The target is sulfurtransferase TusB, whose residues carry no prefix: MMNKSLYLLQSSFSATPAALEKLAQVYGPEDSVVLMGESVLQFQQPFLQRLDRIYVLDTDAEILAGQTSEHMQIISYAEFADLCLNYSRCIRLN

The starting antibody Fv, numbered sequentially along its heavy (H:) and light (L:) chains, is: VH: QVQLVQSGAEVKKPGASVKVSCKASGYTITDYAINWMRQAPGQGLEWMGWIYLQIGKITYADKFQGRVTFTLDTSISTAYMELSRLRSDDTAVYYCARENPLTGALQYWGQGTLVTVSS VL: DVVMTQSPLSLPVTLGQPASISCRSSQSLLELYGYNYLHWYLQKPGQSPQLLIYLASNRASGVPDRFSGSGSGTDFTLKISRVEAEDVGVYYCMQEIKSRSTFGQGTKLEIK

The two are predicted to dock like this:
């Protein structure tokens, strides 16, 4: 529960694979990830599907056109702020 | 160069267990999911599950849930698959393979381990 | 569970002629905005499977350009434009959705 990271993944659609490769190298068992911007379009990417839960901001979820998954939790900005408080650090991946 | 080298052939009796090893070289074994498959003689490939220690997860195919266990020994870069309560229809070649985390494709395969279960 | 159905299961082909293998999924493999998580493997006689095509249409490193993959959603095709003797073996499609994989039954390609 100590030293867990919240990763913030906000890249263009074309840059998201490189950011996910970085995420796969650093992600630990207690960590979590929030998808933002165009990165949300890759929510079904295999690495992300292996995680128990991924977070997506509700404003960014609009571009998914109603597509969801059971392991995806759509969160408000208020919920995002609360989520950030539960982690030792928040790390932006580009 | 990435390599997966598996343990040698095994002969077991029904009711026993078998533990197949898969030694990885050329990368850090915890960083990628290791998938296990098997292939009965003259039959197709069957997915058994995966272990991905970096994210702390293991998944077993429903058919093997309760009989199979995946483990890693990171000190010797080796993955293990243990199958218990063996039956004759568990006779197969067992494979380990490393997954590409971005595509899910199984790019690197071990050479296979024949496990024969006979009375 | 996602069921993958290959057709044909046995494929005798004359050297130099084209070959086509079908793979059908019981569920759509299409991700939003374009990825199909379907892969093709070739298992040559006496060998481990080897990756041939990933994400429905991308050739793995070292795979000759006579191999091509196509399809989307539930229907996928592997084509060999001109079969060579080294292409003999069993071809498998494999899906990966929701972190679980299944293989098709395999298509045995033989030279007749």
């Amino acid at each position: 529960m100590m030293n867990k990271s919240l990763y913030l993944l906000q890249s263009s659609f074309s840059a998201t694979p490189a950011a996910l490769e970085k995420l796969a190298q650093v992600y630990g068992p207690e960590d979590s990830v929030v998808l933002m911007g165009e990165s949300v379009l890759q929510f079904q990417q295999p690495f992300l599907q292996r995680l128990d839960r991924i977070y997506v901001l509700d404003t960014d979820a609009e571009i998914l056109a109603g597509q969801t998954s059971e392991h995806m939790q759509i969160i408000s900005y208020a919920e995002f702020a609360d989520l950030c408080l539960n982690y030792s650090r928040c790390i932006r991946l580009n | 160069q990435v390599q997966l080298v598996q343990s040698g052939a095994e002969v077991k009796k029904p009711g026993a267990s078998v533990k197949v090893s898969c030694k990885a070289s050329g990368y850090t074994i915890t960083d990628y999911a290791i998938n296990w498959m098997r292939q009965a003689p003259g039959q197709g490939l069957e997915w058994m599950g995966w272990i991905y220690l970096q994210i702390g997860k293991i998944t077993y195919a429903d058919k093997f849930q309760g009989r199979v266990t995946f483990t890693l020994d990171t000190s010797i870069s080796t993955a293990y698959m243990e199958l218990s309560r063996l039956r004759s229809d568990d006779t197969a070649v067992y494979y380990c393979a490393r997954e590409n985390p971005l595509t899910g494709a199984l790019q690197y395969w071990g050479q296979g381990t024949l496990v024969t279960v006979s009375s | 569970d996602v069921v993958m159905t290959q057709s044909p299961l046995s494929l005798p082909v004359t050297l130099g002629q084209p070959a086509s293998i079908s793979c059908r999924s019981s569920q759509s493999l299409l991700e939003l905005y374009g990825y199909n998580y379907l892969h093709w493997y070739l298992q040559k006689p006496g060998q481990s499977p080897q990756l041939l095509i990933y994400l429905a249409s991308n050739r793995a490193s070292g795979v000759p350009d006579r191999f091509s993959g196509s399809g989307s959603g539930t229907d996928f095709t592997l084509k060999i434009s001109r079969v060579e003797a080294e292409d003999v073996g069993v071809y498998y499609c494999m899906q990966e959705i929701k972190s679980r994989s299944t293989f098709g039954q395999g298509t045995k390609l033989e030279i007749k």

All structures and changes in binding described here are computed predictions, not measurements.

## Design 1: L:Y33->N

L:Y33->N replaces a CDR-L1 tyrosine that rests against target L41. The model suggests that the mutation leaves affinity higher than in the starting design, and this becomes the current lead. The asparagine contacts F13 and Q42 and hydrogen-bonds to Q42. A small neutral amide probably suits this partly polar site better than a bulky ring.

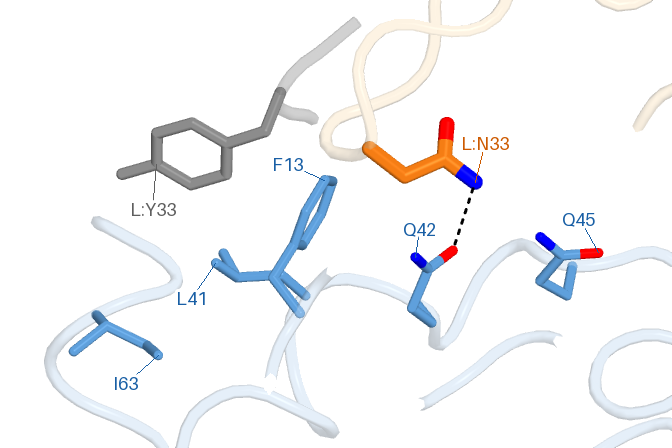
L:Y33->N near F13, L41 and Q42, with the old side chain gray, the new one orange and target residues blue. Here and below, any dashes link polar atoms that lie close in one sampled model; only those that persist from model to model count as bonds in the text.

## Design 2: H:Y52->H

H:Y52->H changes a CDR-H2 tyrosine that lies against target F47 and R50. After the mutation, the binder is predicted to hold the target more loosely than the current lead does. Histidine only grazes F47, and H:Q54 loses its hydrogen bond to the A24 backbone. The smaller, more polar ring likely covers F47 poorly, and new contacts elsewhere with Y27 and P17 do not appear to compensate.

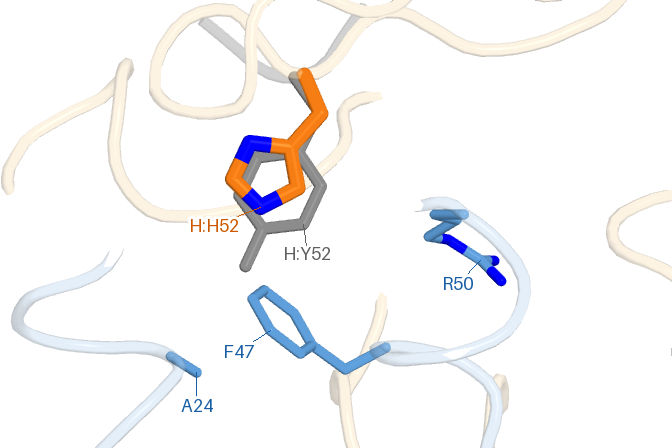
H:Y52->H beside target A24, F47 and R50.

## Design 3: H:K57->R + H:E99->D

In CDR-H2, H:K57 hydrogen-bonds to the R50 backbone and forms a salt bridge with D52, while H:E99 in CDR-H3 pairs with the charge of R50. Versus the current lead, H:K57->R + H:E99->D is predicted to bind better, and both mutations are carried forward. Arginine bonds to the backbone of L51 as well as R50, and still touches D52 without the salt bridge. Aspartate keeps the R50 salt bridge. The wider hydrogen-bonding reach of arginine may help, but neither mutation is tested alone.

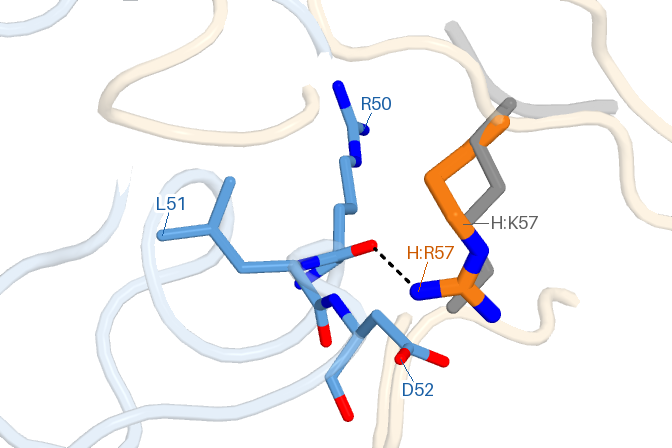
H:K57->R with target R50, L51 and D52.

## Design 4: H:R57->Y + L:L32->R

H:R57->Y + L:L32->R replaces that arginine and a CDR-L1 leucine that nestles against L41, L64 and Q67 while its backbone bonds to Q44. The model suggests that the pair leaves affinity far lower than before. No reliable pose emerges, so contacts cannot explain the result. Lost backbone bonds and a charge placed among target leucines are both plausible causes.

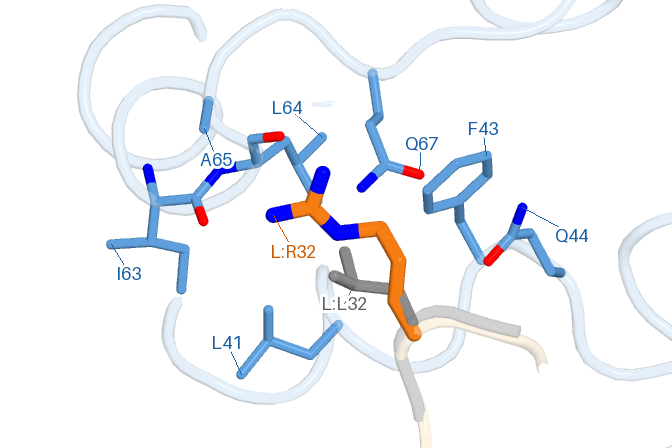
L:L32->R laid onto the earlier design's pose, near target L41, Q44, L64 and Q67.

## Design 5: H:P101->W + H:L102->H

H:P101->W + H:L102->H alters CDR-H3, where proline touches F47, leucine touches L20 and E21, and both backbones hydrogen-bond to Q45. After these mutations, the binder is expected to grip the target more loosely than the current lead does. Tryptophan spreads over L20, E21, A24 and F47 and retains a backbone bond to F47, but histidine only brushes Q45 and P46. The bonds to Q45 disappear, suggesting that the large ring displaces its neighbor and unsettles the loop.

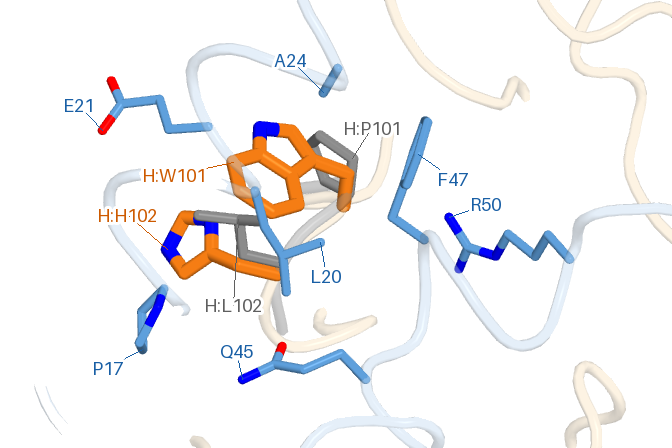
H:P101->W + H:L102->H among target L20, E21, A24, Q45 and F47.

## Design 6: H:I55->V + L:N33->D

H:I55 in CDR-H2 sits among Y27, F47, R50 and L51, and L:N33 hydrogen-bonds to Q42. Versus the current lead, H:I55->V + L:N33->D binds worse in the model. Valine no longer reaches R50, and aspartate stays against F13 and Q42 without the hydrogen bond. H:Q54 also loses its bond to the Q25 backbone. Either the shorter hydrophobic side chain or the exchange of amide for acid could be responsible.

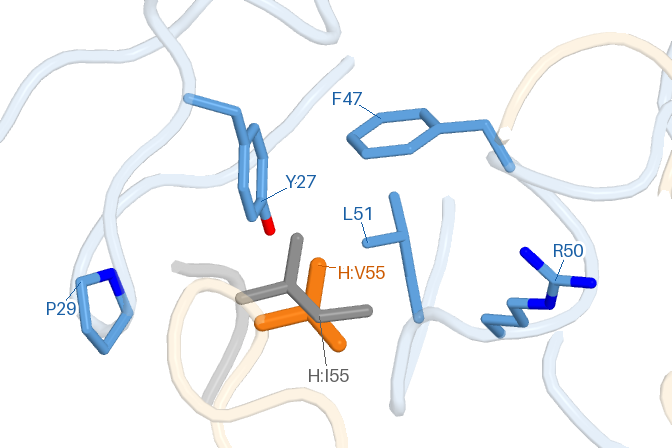
H:I55->V amid target Y27, F47, R50 and L51.

## Design 7: L:Y37->P + L:E96->H

L:Y37->P + L:E96->H replaces a CDR-L1 tyrosine touching P46 and a CDR-L3 glutamate salt-bridged to R50. The model suggests that affinity stays about where it was, and the current lead is kept. Proline makes no stable target contact, and L:E31 loses its hydrogen bond to Q44. Histidine, however, contacts P46 and hydrogen-bonds to R50, so it may cover both former roles.

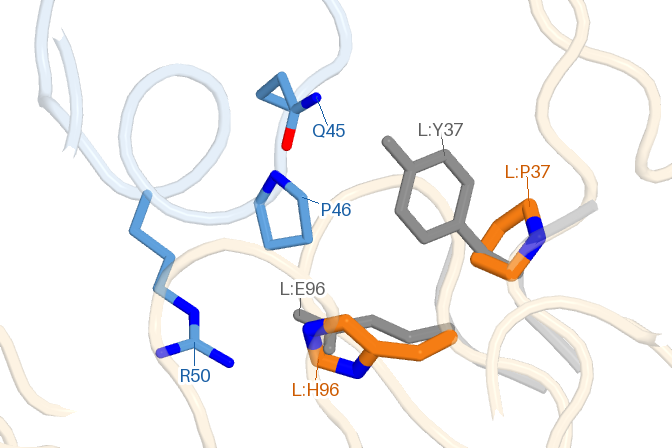
L:Y37->P + L:E96->H near target Q45, P46 and R50.

## Design 8: H:Y52->L

H:Y52->L puts an aliphatic side chain where the ring meets F47 and R50. After this mutation, the modelled hold on the target is looser than that of the current lead. Leucine makes only glancing contact with either residue, and H:Q54 loses its bond to the Q25 backbone. Hydrophobicity alone seems insufficient; together with histidine, this points to a need for a large, flat ring.

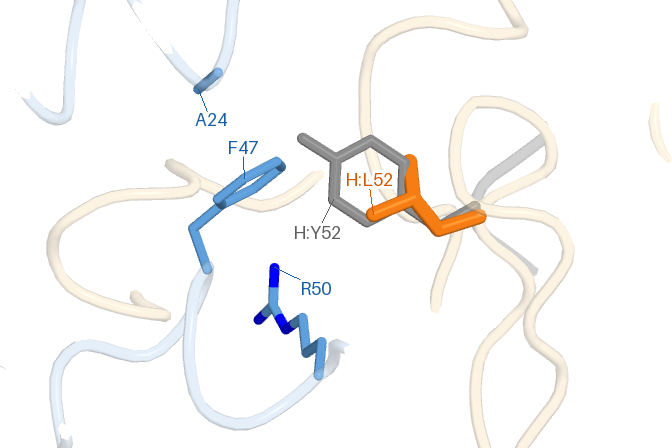
H:Y52->L beside target A24, F47 and R50.

## Design 9: H:Y52->E + H:R57->K

H:Y52->E + H:R57->K replaces the same ring with an acid and returns to lysine where arginine bonds to the R50 and L51 backbone. Versus the current lead, the pair is predicted to bind far worse. Glutamate finds no lasting contact, despite the nearby positive charge of R50. Lysine regains the D52 salt bridge but gives up the L51 bond. Uncovering F47 probably contributes, though the effects are not separated.

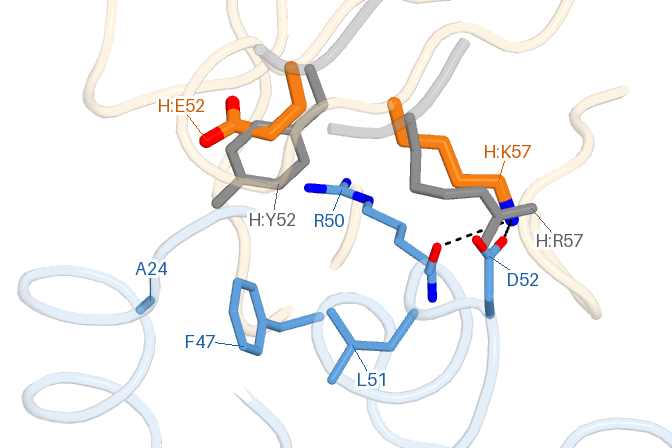
H:Y52->E + H:R57->K with target F47, R50, L51 and D52.

## Design 10: H:W50->G + H:L102->N

H:W50->G + H:L102->N removes a CDR-H2 tryptophan lying against target R50 and the leucine touching L20 and E21. The model suggests that this leaves affinity far below that of the current lead. The binder cannot be placed with confidence, so its new contacts are unknown. Both mutations strip away nonpolar surface, which may account for the loss.

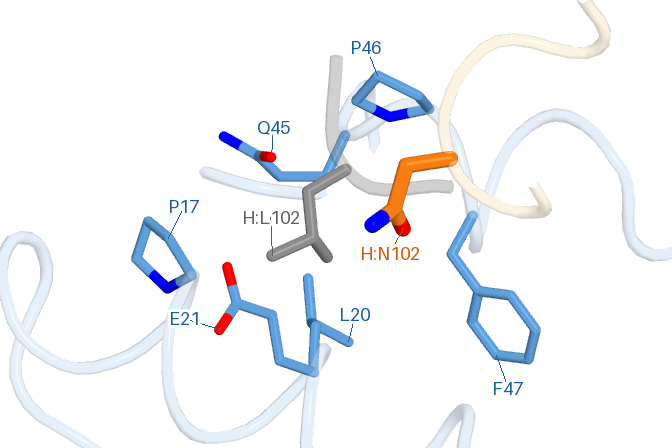
H:L102->N near target L20, E21 and Q45.

## Design 11: H:R57->Y

H:R57->Y alone replaces the arginine that touches D52 and bonds to the R50 and L51 backbone. After it, the binder is predicted to hold the target far more loosely than the current lead does. Tyrosine leans on L51 and D52 and bonds to the D52 backbone instead. This loop appears to prefer a flexible, positively charged donor. The mutation could explain design 4 by itself, leaving the effect of L:L32->R unresolved.

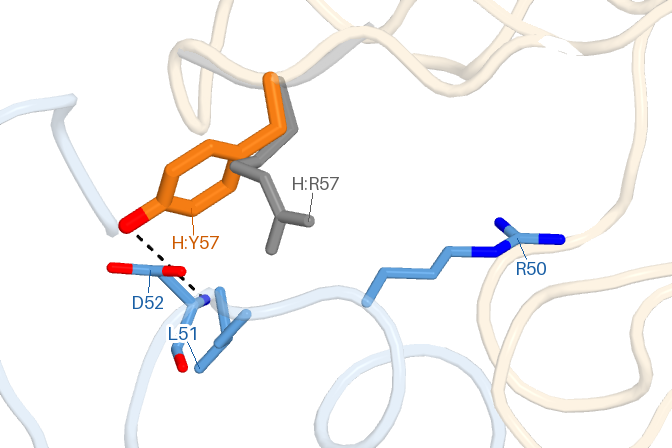
H:R57->Y with target R50, L51 and D52.

## Design 12: H:Y52->F + H:Q54->R

H:Y52 contacts F47 and R50, while H:Q54 in the same loop touches Y27 and bonds to the Q25 backbone. Versus the current lead, H:Y52->F + H:Q54->R is expected to bind about equally well, and it is not carried forward. Phenylalanine keeps the F47 contact, and arginine bonds to the backbone of Q25 and Y27. The ring therefore seems more important than its hydroxyl, although a gain from arginine could mask a loss.

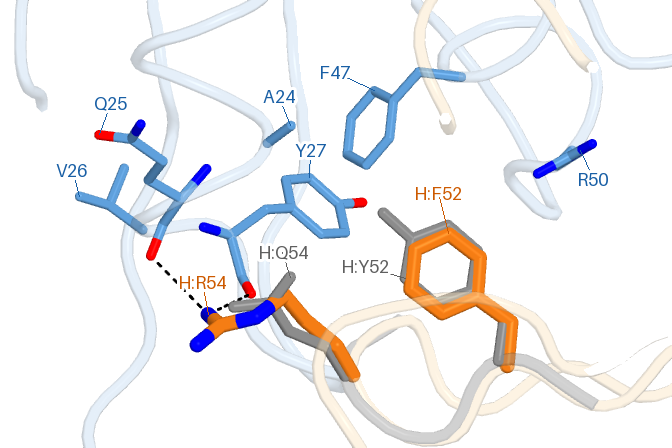
H:Y52->F + H:Q54->R near target Q25, Y27, F47 and R50.

## Design 13: H:Q54->N + H:R57->V

H:Q54->N + H:R57->V shortens the side chains that reach the target backbone at Q25 and at R50 and L51, respectively. The model suggests that the pair leaves affinity far lower than before. Asparagine merely skims A24, Y27, G28 and P29, and valine scarcely meets R50 and D52. H:Y52 also loses contact with R50. Asparagine is probably too short to keep its hydrogen bond, and the valine side chain cannot form any.

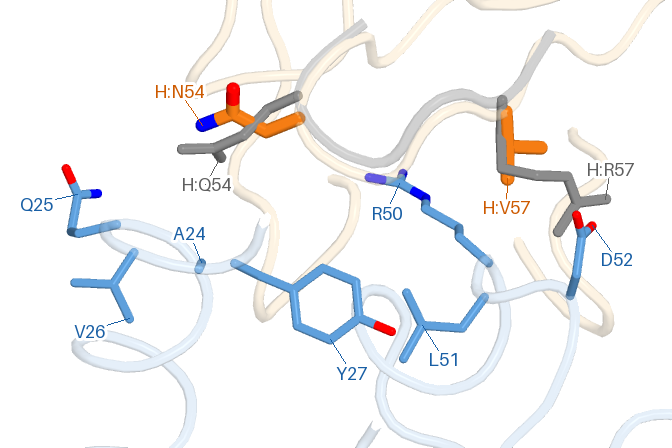
H:Q54->N + H:R57->V with target A24, Q25, Y27, R50 and D52.

## Design 14: L:E31->N + L:S99->A

L:E31 in CDR-L1 hydrogen-bonds to Q44, and L:S99 in CDR-L3 bonds to the backbone of Q49 and R50. After L:E31->N + L:S99->A, the binder is predicted to hold the target more tightly than the current lead does, and both mutations are kept. Those hydrogen bonds vanish, though asparagine still touches Q44 and alanine R50, and L:N33 gains a backbone-to-backbone bond with L41. CDR-L1 may settle more favorably, but the contacts explain the gain only partly.

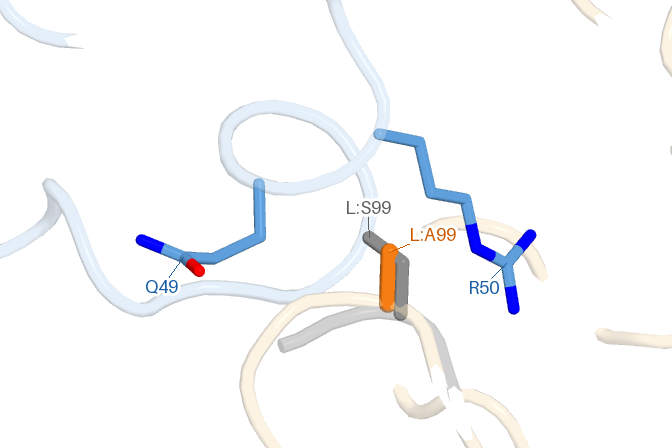
L:S99->A beside target Q49 and R50.

## Design 15: H:T103->I + H:G104->L

In CDR-H3, H:T103 lightly brushes P46, and H:G104 grazes P46 and R50. Versus the current lead, H:T103->I + H:G104->L is computed to bind far worse. Isoleucine remains peripheral, while leucine presses against P46 and R50. Meanwhile L:L32 loses contact with L64, L:E96 with P46, and L:N33 loses its bond to L41. The added bulk likely wedges the light chain away from the target.

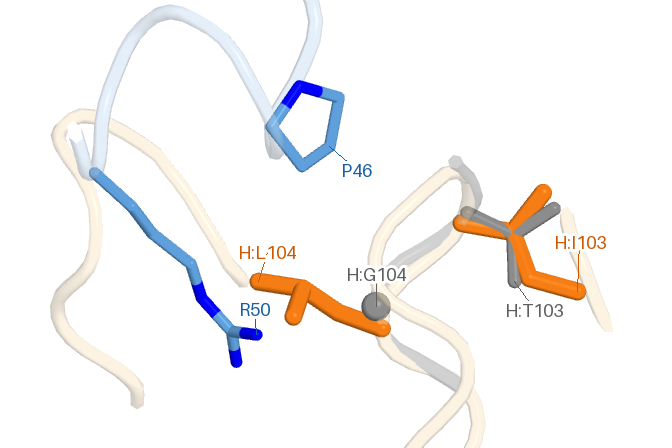
H:T103->I + H:G104->L next to target P46 and R50.

## What the target wants from a binder

Design 14 is the best overall and is predicted to bind far better than the starting design. It carries H:K57->R + H:E99->D + L:E31->N + L:Y33->N + L:S99->A.

Its sequence is: VH: QVQLVQSGAEVKKPGASVKVSCKASGYTITDYAINWMRQAPGQGLEWMGWIYLQIGRITYADKFQGRVTFTLDTSISTAYMELSRLRSDDTAVYYCARDNPLTGALQYWGQGTLVTVSS VL: DVVMTQSPLSLPVTLGQPASISCRSSQSLLNLNGYNYLHWYLQKPGQSPQLLIYLASNRASGVPDRFSGSGSGTDFTLKISRVEAEDVGVYYCMQEIKARSTFGQGTKLEIK

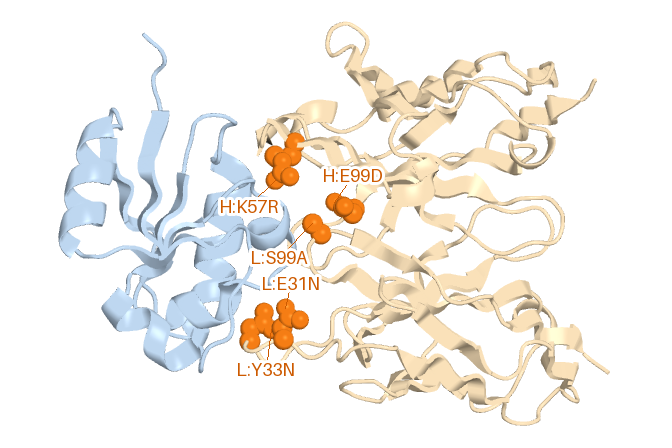
The final complex, with the target pale blue, the binder pale orange and side chains that differ from the start as orange spheres.

The modelled interface centers on target F47 and R50. The predictions favor a tyrosine or phenylalanine ring at H:52 against F47, and long hydrogen-bond donors reaching the target backbone: arginine at H:57, and glutamine or possibly arginine at H:54. The best design also surrounds R50 with nonpolar H:W50, H:I55 and L:A99 and acidic H:D99 and L:E96, although the light-chain salt bridge appears replaceable. H:P101 meets F47, and H:L102 extends to L20 and E21.

Near L41 and Q42, the predictions favor a small neutral amide at L:33, accompanied in the best design by L:L32 and L:N31. Support for L:N31, L:A99 and H:D99 comes only from paired mutations.

The predictions disfavor smaller or acidic residues at H:52 and uncharged aromatic or short ones at H:57. Paired mutations also argue against stripping nonpolar surface from H:50 and H:102, or adding bulk between H:101 and H:104, where new contacts come at the expense of existing ones.